Student: The target is a bacterial phage portal protein: MSALKAFLQPVMAGVTKEVIVSNRFKDEEGKAVPFVIKAITQKDNEKLARMSRKNVSVNGSPVEKLDNLLYTKRLVLACVQEPDFSNQEMCKYYGTEDPLDVPSQMLSIGEYNRLSEAILELNGMKDAEDKLEEAKNS

The starting antibody Fv is: VH: EVTLKESGPALVKPTQTLTLTCTFSGFSLDEPGVAVGWIRQPPGKALEWLANILPKDLKFYNPSLKNRLTISKDTSKNQVVLTMTNMDPVDTATYYCARRLGSSFRVWGQGTMVTVSS VL: DIQMTQSPSSLSASVGDRVTITCLASEDINNRLAWYQQKPGKAPKLLIYAANVLRSGVPSRFSGSGSGTDYTLTISSLQPEDFATYYCQQYRTVSLTFGGGTKVEIK

Modelled complex:
Amino acid sequence: MSALKAFLQPVMAGVTKEVIVSNRFKDEEGKAVPFVIKAITQKDNEKLARMSRKNVSVNGSPVEKLDNLLYTKRLVLACVQEPDFSNQEMCKYYGTEDPLDVPSQMLSIGEYNRLSEAILELNGMKDAEDKLEEAKNS
Amino acid sequence: EVTLKESGPALVKPTQTLTLTCTFSGFSLDEPGVAVGWIRQPPGKALEWLANILPKDLKFYNPSLKNRLTISKDTSKNQVVLTMTNMDPVDTATYYCARRLGSSFRVWGQGTMVTVSS
Amino acid sequence: DIQMTQSPSSLSASVGDRVTITCLASEDINNRLAWYQQKPGKAPKLLIYAANVLRSGVPSRFSGSGSGTDYTLTISSLQPEDFATYYCQQYRTVSLTFGGGTKVEIK
Repeated sequence: MSALKAFLQPVMAGVTKEVIVSNRFKDEEGKAVPFVIKAITQKDNEKLARMSRKNVSVNGSPVEKLDNLLYTKRLVLACVQEPDFSNQEMCKYYGTEDPLDVPSQMLSIGEYNRLSEAILELNGMKDAEDKLEEAKNS
Repeated sequence: EVTLKESGPALVKPTQTLTLTCTFSGFSLDEPGVAVGWIRQPPGKALEWLANILPKDLKFYNPSLKNRLTISKDTSKNQVVLTMTNMDPVDTATYYCARRLGSSFRVWGQGTMVTVSS
Repeated sequence: DIQMTQSPSSLSASVGDRVTITCLASEDINNRLAWYQQKPGKAPKLLIYAANVLRSGVPSRFSGSGSGTDYTLTISSLQPEDFATYYCQQYRTVSLTFGGGTKVEIK
């Protein structure tokens, strides 16, 4: 078997994980209903980043930079398999035409943070978050 | 415990309006992500979704049947009501109500058989 | 509306067999798929949602796989209680649709 053949294994359908985000969502037995989150590919992540650019002024010159809030919303929408935030029923229930706004309407700060942290962990992005936190505290 | 139970006539004549009631317990339609839906199954055939009702009186209907269907709720009685107009023998089926949580029907009633014939 | 095509429509199998049922969607449903089991005279029972997530209490011999338009339910070692009709159902759109069903019979 050639060394190249070992690398001819594309990413399979995304890895999923169940996460208890909130006790407010109960099943028929009274148990908390988990969110189902999934890993995305690097190609998907690059697309989300490109769609999350904004223009800001730096010393009077326009510069394009990542809109972190918008990127986080897009990442949450992309990585949550269940519930389906883009479902028209969900959007109408939360009073928005934009699926990106559904999690903000649905979740408390703590719930949103718990979901976001689980998504970062599943996608192997926890180290970047830790390094940002370390930089803030130094 | 979550339960649902269908009630209504077992026999309906062609052209009449069918009224079915789903009586439920153990949950509120105001809970996030909860819907009650109606699904039917003609004898020996596949399942067919009819309608969903969600909190805030949000309603969704099977497009092929929407002109014949009306779904409503009575929260004081824990009931969901489905009406279907202009019944025809092809509408003979077992009718189920079910609780949808998020994206799937997790708890079903036992079903009620409705026969449409002269 | 998204059409769901199940195959086979029926199959015969023995206890202990590996059974595979397929479901084809007419367009990409992005893993918004549920599998139900129905025994004669009973209401359907949810087995799997999100294409591959087992509902609590469902035996581990059941598994779901697939993506895009092609989805599969697998029973790794068929048990006597698994003889039933199985339905897939898409929930990508608000207009929910079911497959035609697959009847699993004892050989």

Tutor: All structures and outcomes here are computed predictions rather than measurements.

Student: I number each chain sequentially, with H: and L: for the binder's heavy and light chains and no prefix for the target. Is there any binding benefit from H:P55V?

Tutor: None. It's a predicted liability. H:Pro55 in CDR-H2 rests against Tyr93, and with valine the binder cannot be placed reliably. Proline's rigid ring may hold the loop in a shape that suits the tyrosine, and it stays.

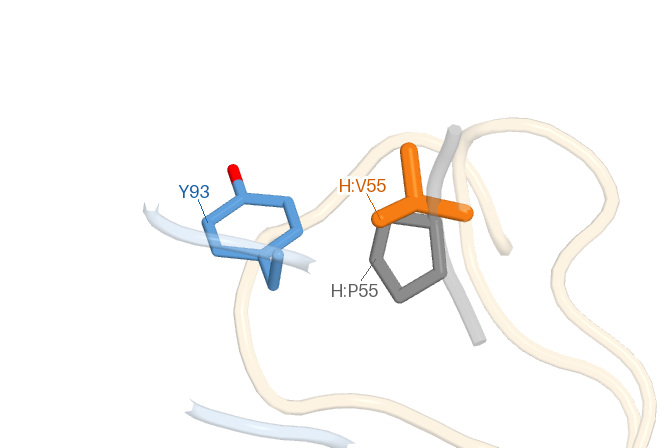
H:P55V beside Tyr93, with the old side chain gray, the new one orange and target residues blue. Throughout, dashed lines are the polar contacts of just the one model drawn; the text goes by what most predictions agree on, which may be fewer bonds.

Student: Is H:R106G predicted to improve on the best design so far?

Tutor: No, it's a step backward. H:Arg106 in CDR-H3 only grazes Asp27, Glu28 and Val33, yet the mutant has no dependable pose. Glycine removes a positive charge near acidic residues and may loosen the loop; either could matter.

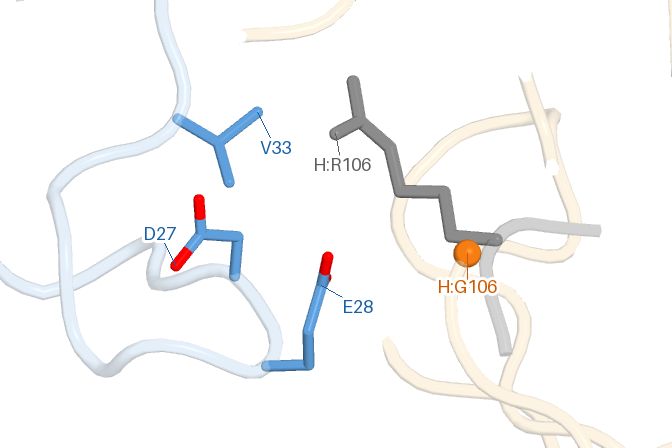
H:R106G with Asp27, Glu28 and Val33.

Student: Should L:R92I be considered a gain-of-binding mutant?

Tutor: No, it is predicted to lose binding. L:Arg92 in CDR-L3 lightly touches Asp84, Ser86 and Asn87. The mutant's placement is uncertain, but a nonpolar isoleucine plausibly suits this polar, acidic patch less well.

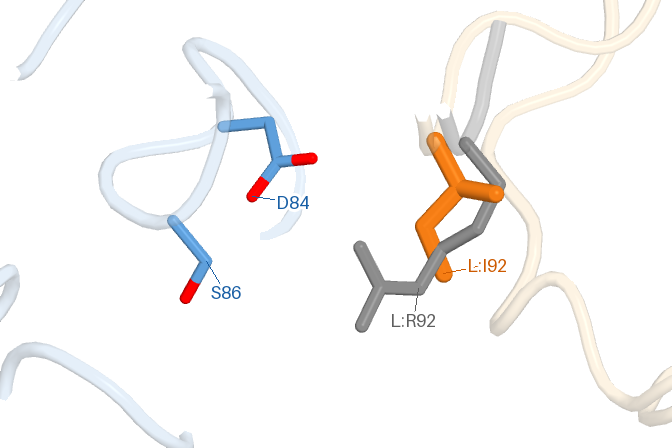
L:R92I with Asp84 and Ser86.

Student: Does L:N52R give better affinity than the best design so far?

Tutor: Yes, better predicted affinity, so it is carried forward. L:Asn52 in CDR-L2 skims Thr16, and the longer arginine brushes Gly14 as well. Such faint contacts don't explain the gain.

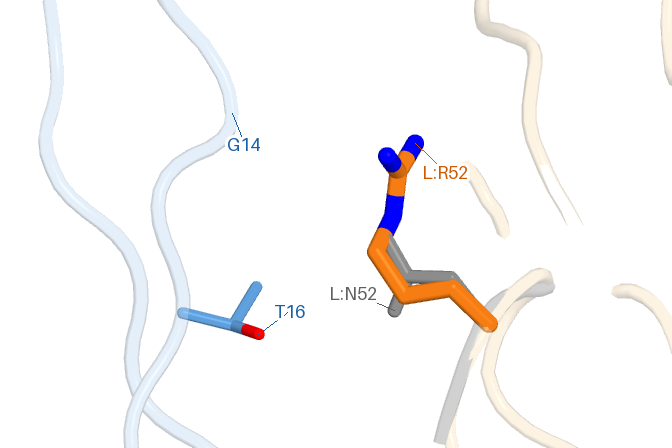
L:N52R with Gly14 and Thr16.

Student: Claim: H:G102F and the best design so far bind about equally. True or false?

Tutor: False; the mutant is predicted to bind better, and it is kept. H:Gly102 in CDR-H3 makes no consistent contact, whereas phenylalanine settles against Phe25, Val33 and Pro83. Its ring probably fills a hydrophobic hollow that glycine leaves empty. H:Pro32 also picks up packing against Phe25, a contact seen in the starting design.

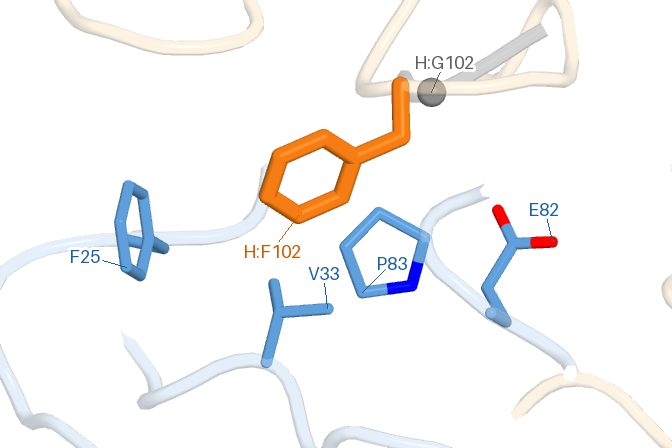
H:G102F with Phe25, Val33, Glu82 and Pro83.

Student: Any binding benefit from H:F102L?

Tutor: None. It's a large predicted liability. Leucine keeps the contact with Pro83 but loses Phe25 and Val33. Hydrophobicity alone seems insufficient without the ring's reach and broad face.

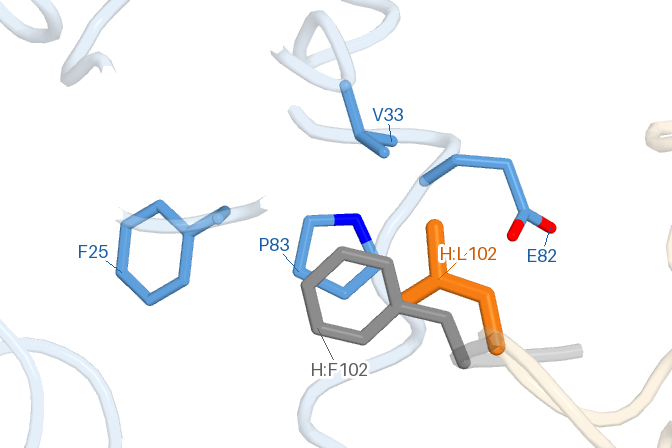
H:F102L with Phe25, Val33, Glu82 and Pro83.

Student: Is L:V94S expected to be an improvement?

Tutor: No, roughly equal. L:Val94 in CDR-L3 lies against Gln88 and Glu89. Serine still touches Glu89 and hydrogen-bonds to Gln88, perhaps an even trade for the lost packing. Valine stays.

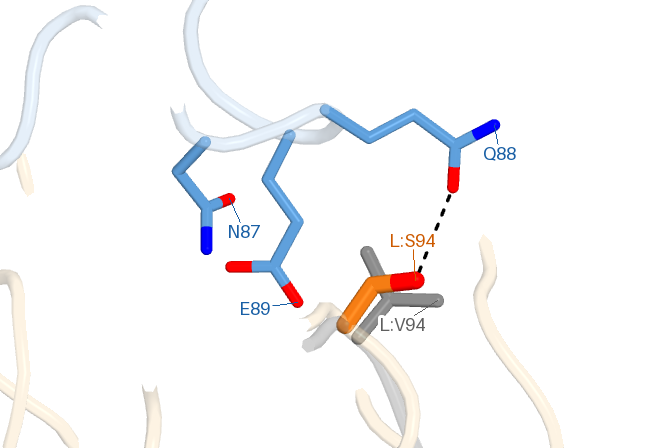
L:V94S with Asn87, Gln88 and Glu89.

Student: Does H:F102V count as a gain-of-binding mutation?

Tutor: No, predicted binding falls sharply. Valine reaches only Pro83, giving up Phe25 and Val33, and H:Pro32 loses its contact with Phe25 too. Like leucine, valine appears too small to span this site.

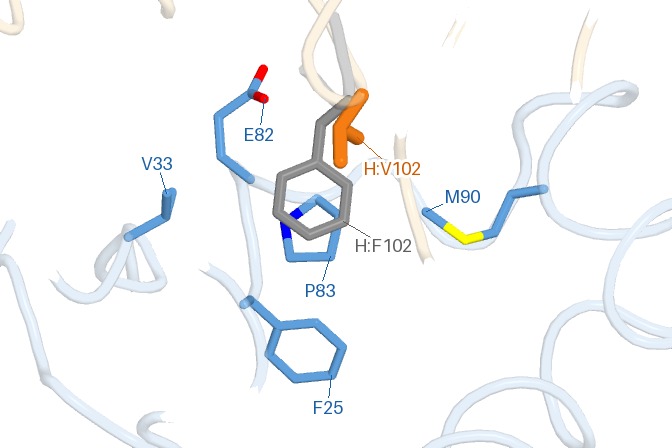
H:F102V with Phe25, Val33, Glu82, Pro83 and Met90.

Student: Does H:P32V give the binder better affinity?

Tutor: No, about equal modelled affinity. Valine in CDR-H1 preserves proline's packing against Phe25 and adds Tyr93. Either small nonpolar side chain seems adequate, and the added contact brings no evident advantage, so proline remains.

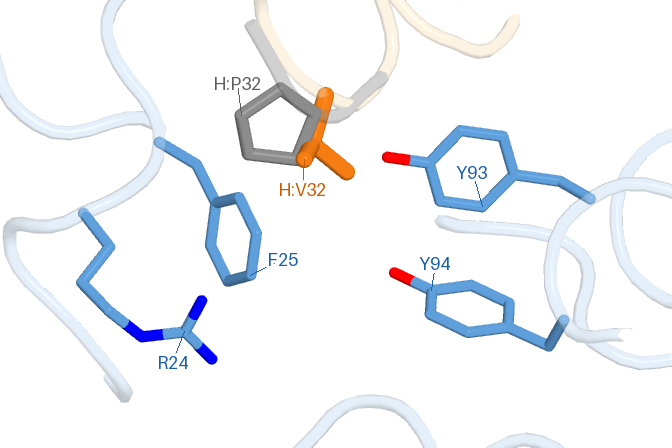
H:P32V with Arg24, Phe25, Tyr93 and Tyr94.

Student: Claim: L:T93S binds about as well as the best design so far. True or false?

Tutor: True, as predicted binding goes. Threonine and serine both just brush Asn87 from CDR-L3, so threonine's extra methyl group probably contributes little.

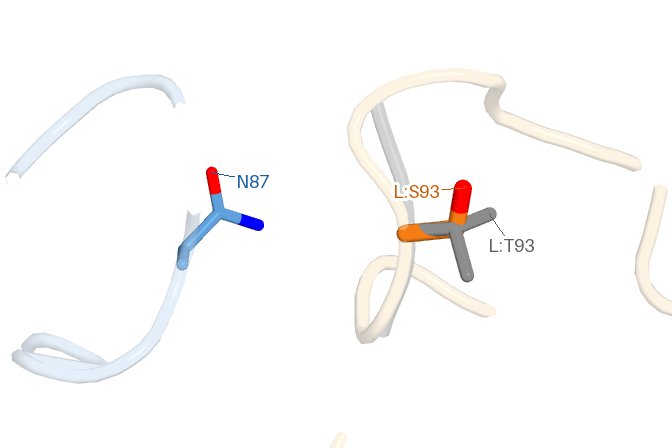
L:T93S with Asn87.

Student: Any binding benefit from L:T93L?

Tutor: No predicted benefit, and no harm. Leucine drops the hydroxyl and adds bulk, yet has the same glancing contact with Asn87. The position looks tolerant, and threonine is retained.

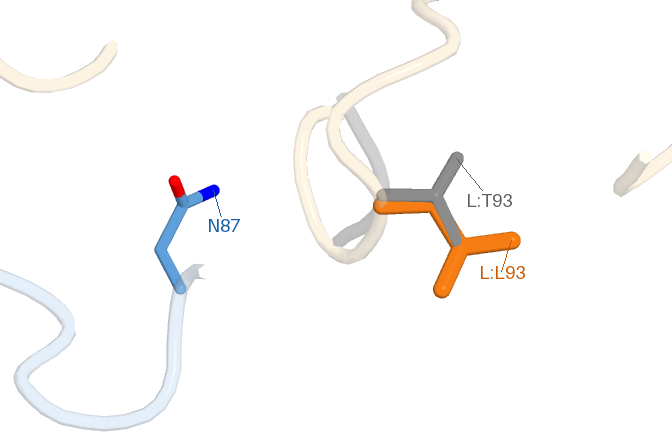
L:T93L with Asn87.

Student: Is L:Y49L predicted to improve on the best design so far?

Tutor: No, it's roughly level. At this framework position, leucine leans on Glu82 just as tyrosine does. The hydrogen bond from L:Tyr91 to Glu82 disappears without apparent cost, suggesting that it adds little. L:Tyr49 stays.

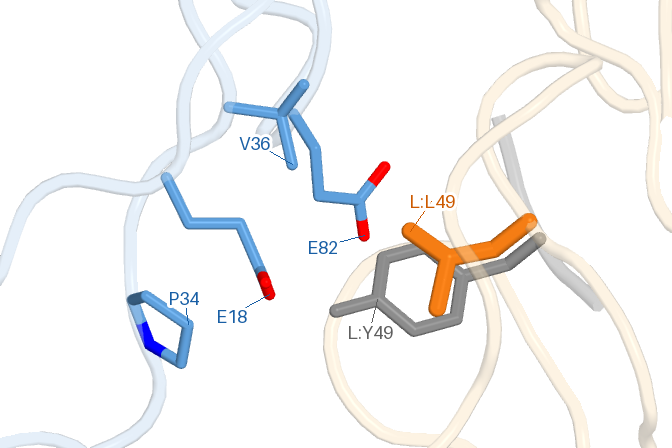
L:Y49L with Glu18, Pro34, Val36 and Glu82.

Student: Should L:Y91S be considered a gain-of-binding mutant?

Tutor: Yes, it gains predicted binding and becomes the best design so far. L:Tyr91 in CDR-L3 hydrogen-bonds to Glu82 and, through its backbone, to Asn87. Serine gives up those bonds and only grazes Asp84 and Asn87, but H:Phe102 now also packs against Glu82 and Met90. Removing the bulky tyrosine may let that ring seat more fully.

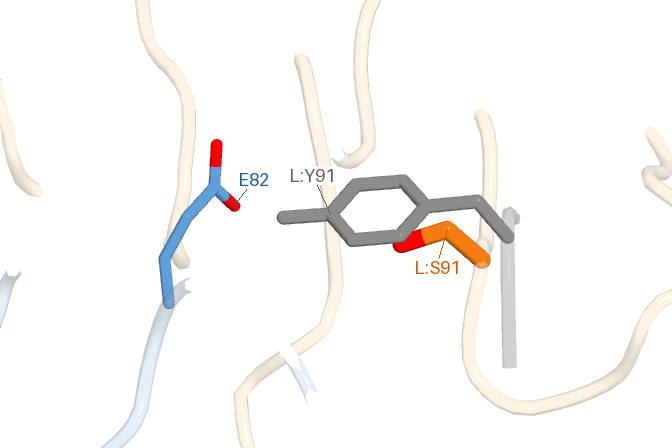
L:Y91S with Glu82.

Student: Does L:R55N give better affinity than this design?

Tutor: No, computed affinity is about equal. L:Arg55 in CDR-L2 forms a salt bridge with Glu28, while asparagine has no lasting contact. The bridge may barely repay the cost of shedding water from its charges. Arginine remains.

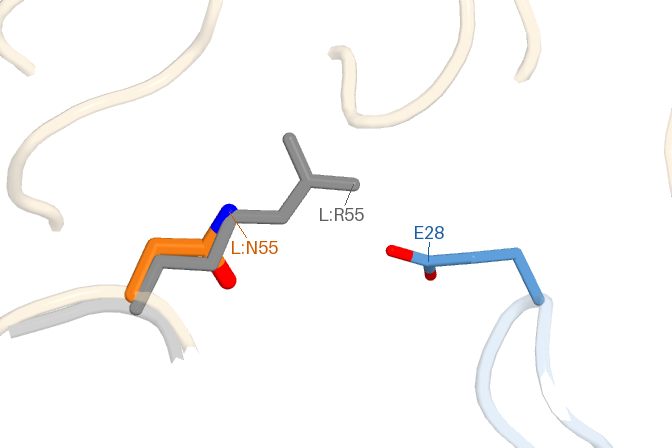
L:R55N with Glu28.

Student: Claim: H:R99E and the best design so far bind about equally. True or false?

Tutor: False; the mutant is predicted to bind far worse. H:Arg99 in CDR-H3 donates a hydrogen bond to the backbone of Lys26, and with glutamate no trustworthy pose emerges. Glutamate cannot donate that bond, and its charge may be repelled by Asp27 and Glu28.

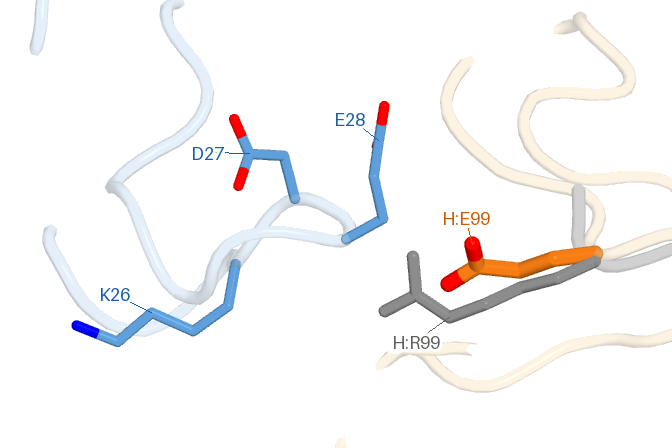
H:R99E laid onto the earlier design's pose, with Lys26, Asp27 and Glu28.

Student: Any binding benefit from L:R55H?

Tutor: Neither benefit nor harm is predicted. Histidine replaces the salt bridge to Glu28 with a hydrogen bond. Together with the asparagine mutant, this suggests that the position needs no positive charge, though arginine is kept.

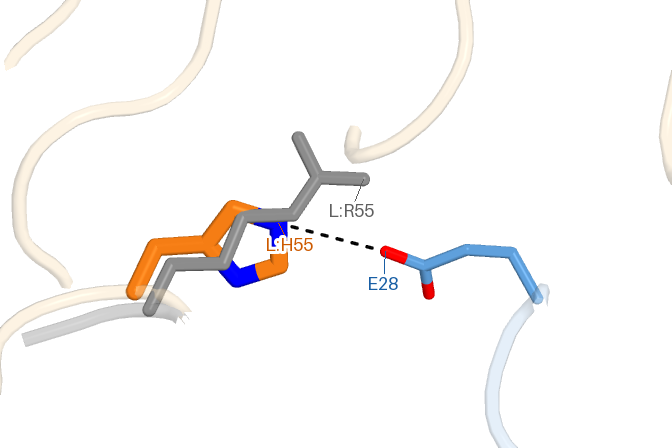
L:R55H with Glu28.

Student: Is L:N30K predicted to be an improvement?

Tutor: No, roughly equal. L:Asn30 in CDR-L1 hydrogen-bonds to Lys38 and, through its backbone, to Gln81. Lysine makes no stable contact, but L:Asn31 now packs against Gln81 and hydrogen-bonds to it, while L:Arg92 gains a salt bridge with Asp84. These shifts may offset the loss. Asparagine stays.

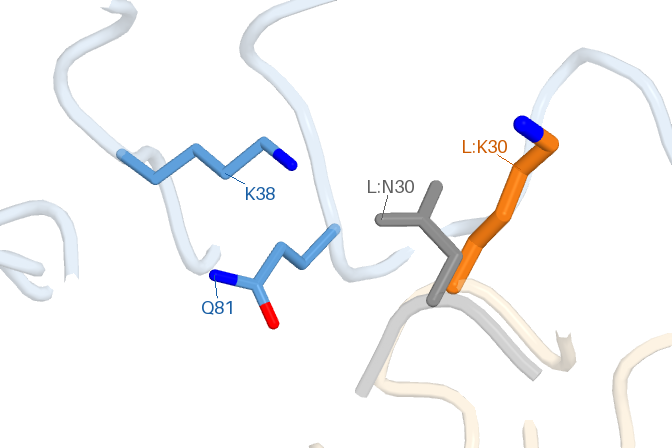
L:N30K with Lys38 and Gln81.

Student: Which design is best overall?

Tutor: The one carrying L:N52R, H:G102F and L:Y91S. It is predicted to bind far better than the start, with a confidently modelled interface: VH: EVTLKESGPALVKPTQTLTLTCTFSGFSLDEPGVAVGWIRQPPGKALEWLANILPKDLKFYNPSLKNRLTISKDTSKNQVVLTMTNMDPVDTATYYCARRLFSSFRVWGQGTMVTVSS VL: DIQMTQSPSSLSASVGDRVTITCLASEDINNRLAWYQQKPGKAPKLLIYAARVLRSGVPSRFSGSGSGTDYTLTISSLQPEDFATYYCQQSRTVSLTFGGGTKVEIK

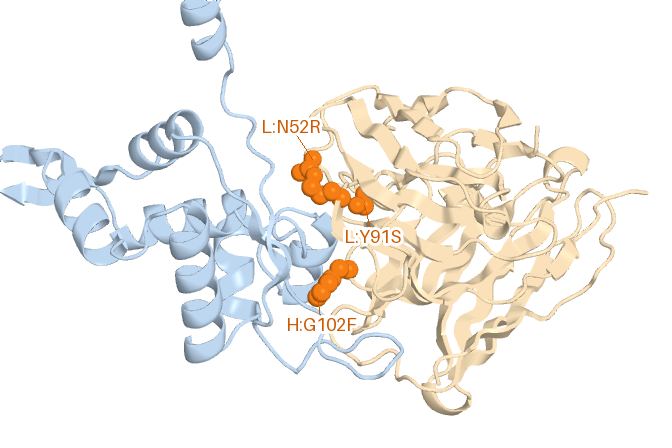
The final complex, with the target pale blue, the binder pale orange and side chains that differ from the start as orange spheres.

Student: What does this target want from a binder?

Tutor: The predictions favor a large aromatic side chain at H:102, where phenylalanine meets Phe25, Val33, Glu82, Pro83 and Met90, and a small residue at L:91, probably to give it room. They also favor arginine near the acidic patches. In the final design, H:Arg99 bonds to the Lys26 backbone and H:Arg106 forms a salt bridge with Glu28. Arginine is preferred at L:92 and L:52 too, although the contacts there explain less.

H:Pro55 is worth keeping against Tyr93. The salt bridges from H:Arg100 to Glu89 and from L:Arg32 to Asp84 also belong to the modelled interface, but no mutant tests them. Positions H:32, L:30, L:49, L:55, L:93 and L:94 tolerate the substitutions tried.

The predictions argue against smaller aliphatic side chains at H:102, a negative charge at H:99, valine at H:55, and stripping out H:Arg106 or L:Arg92 merely because their contacts look slight.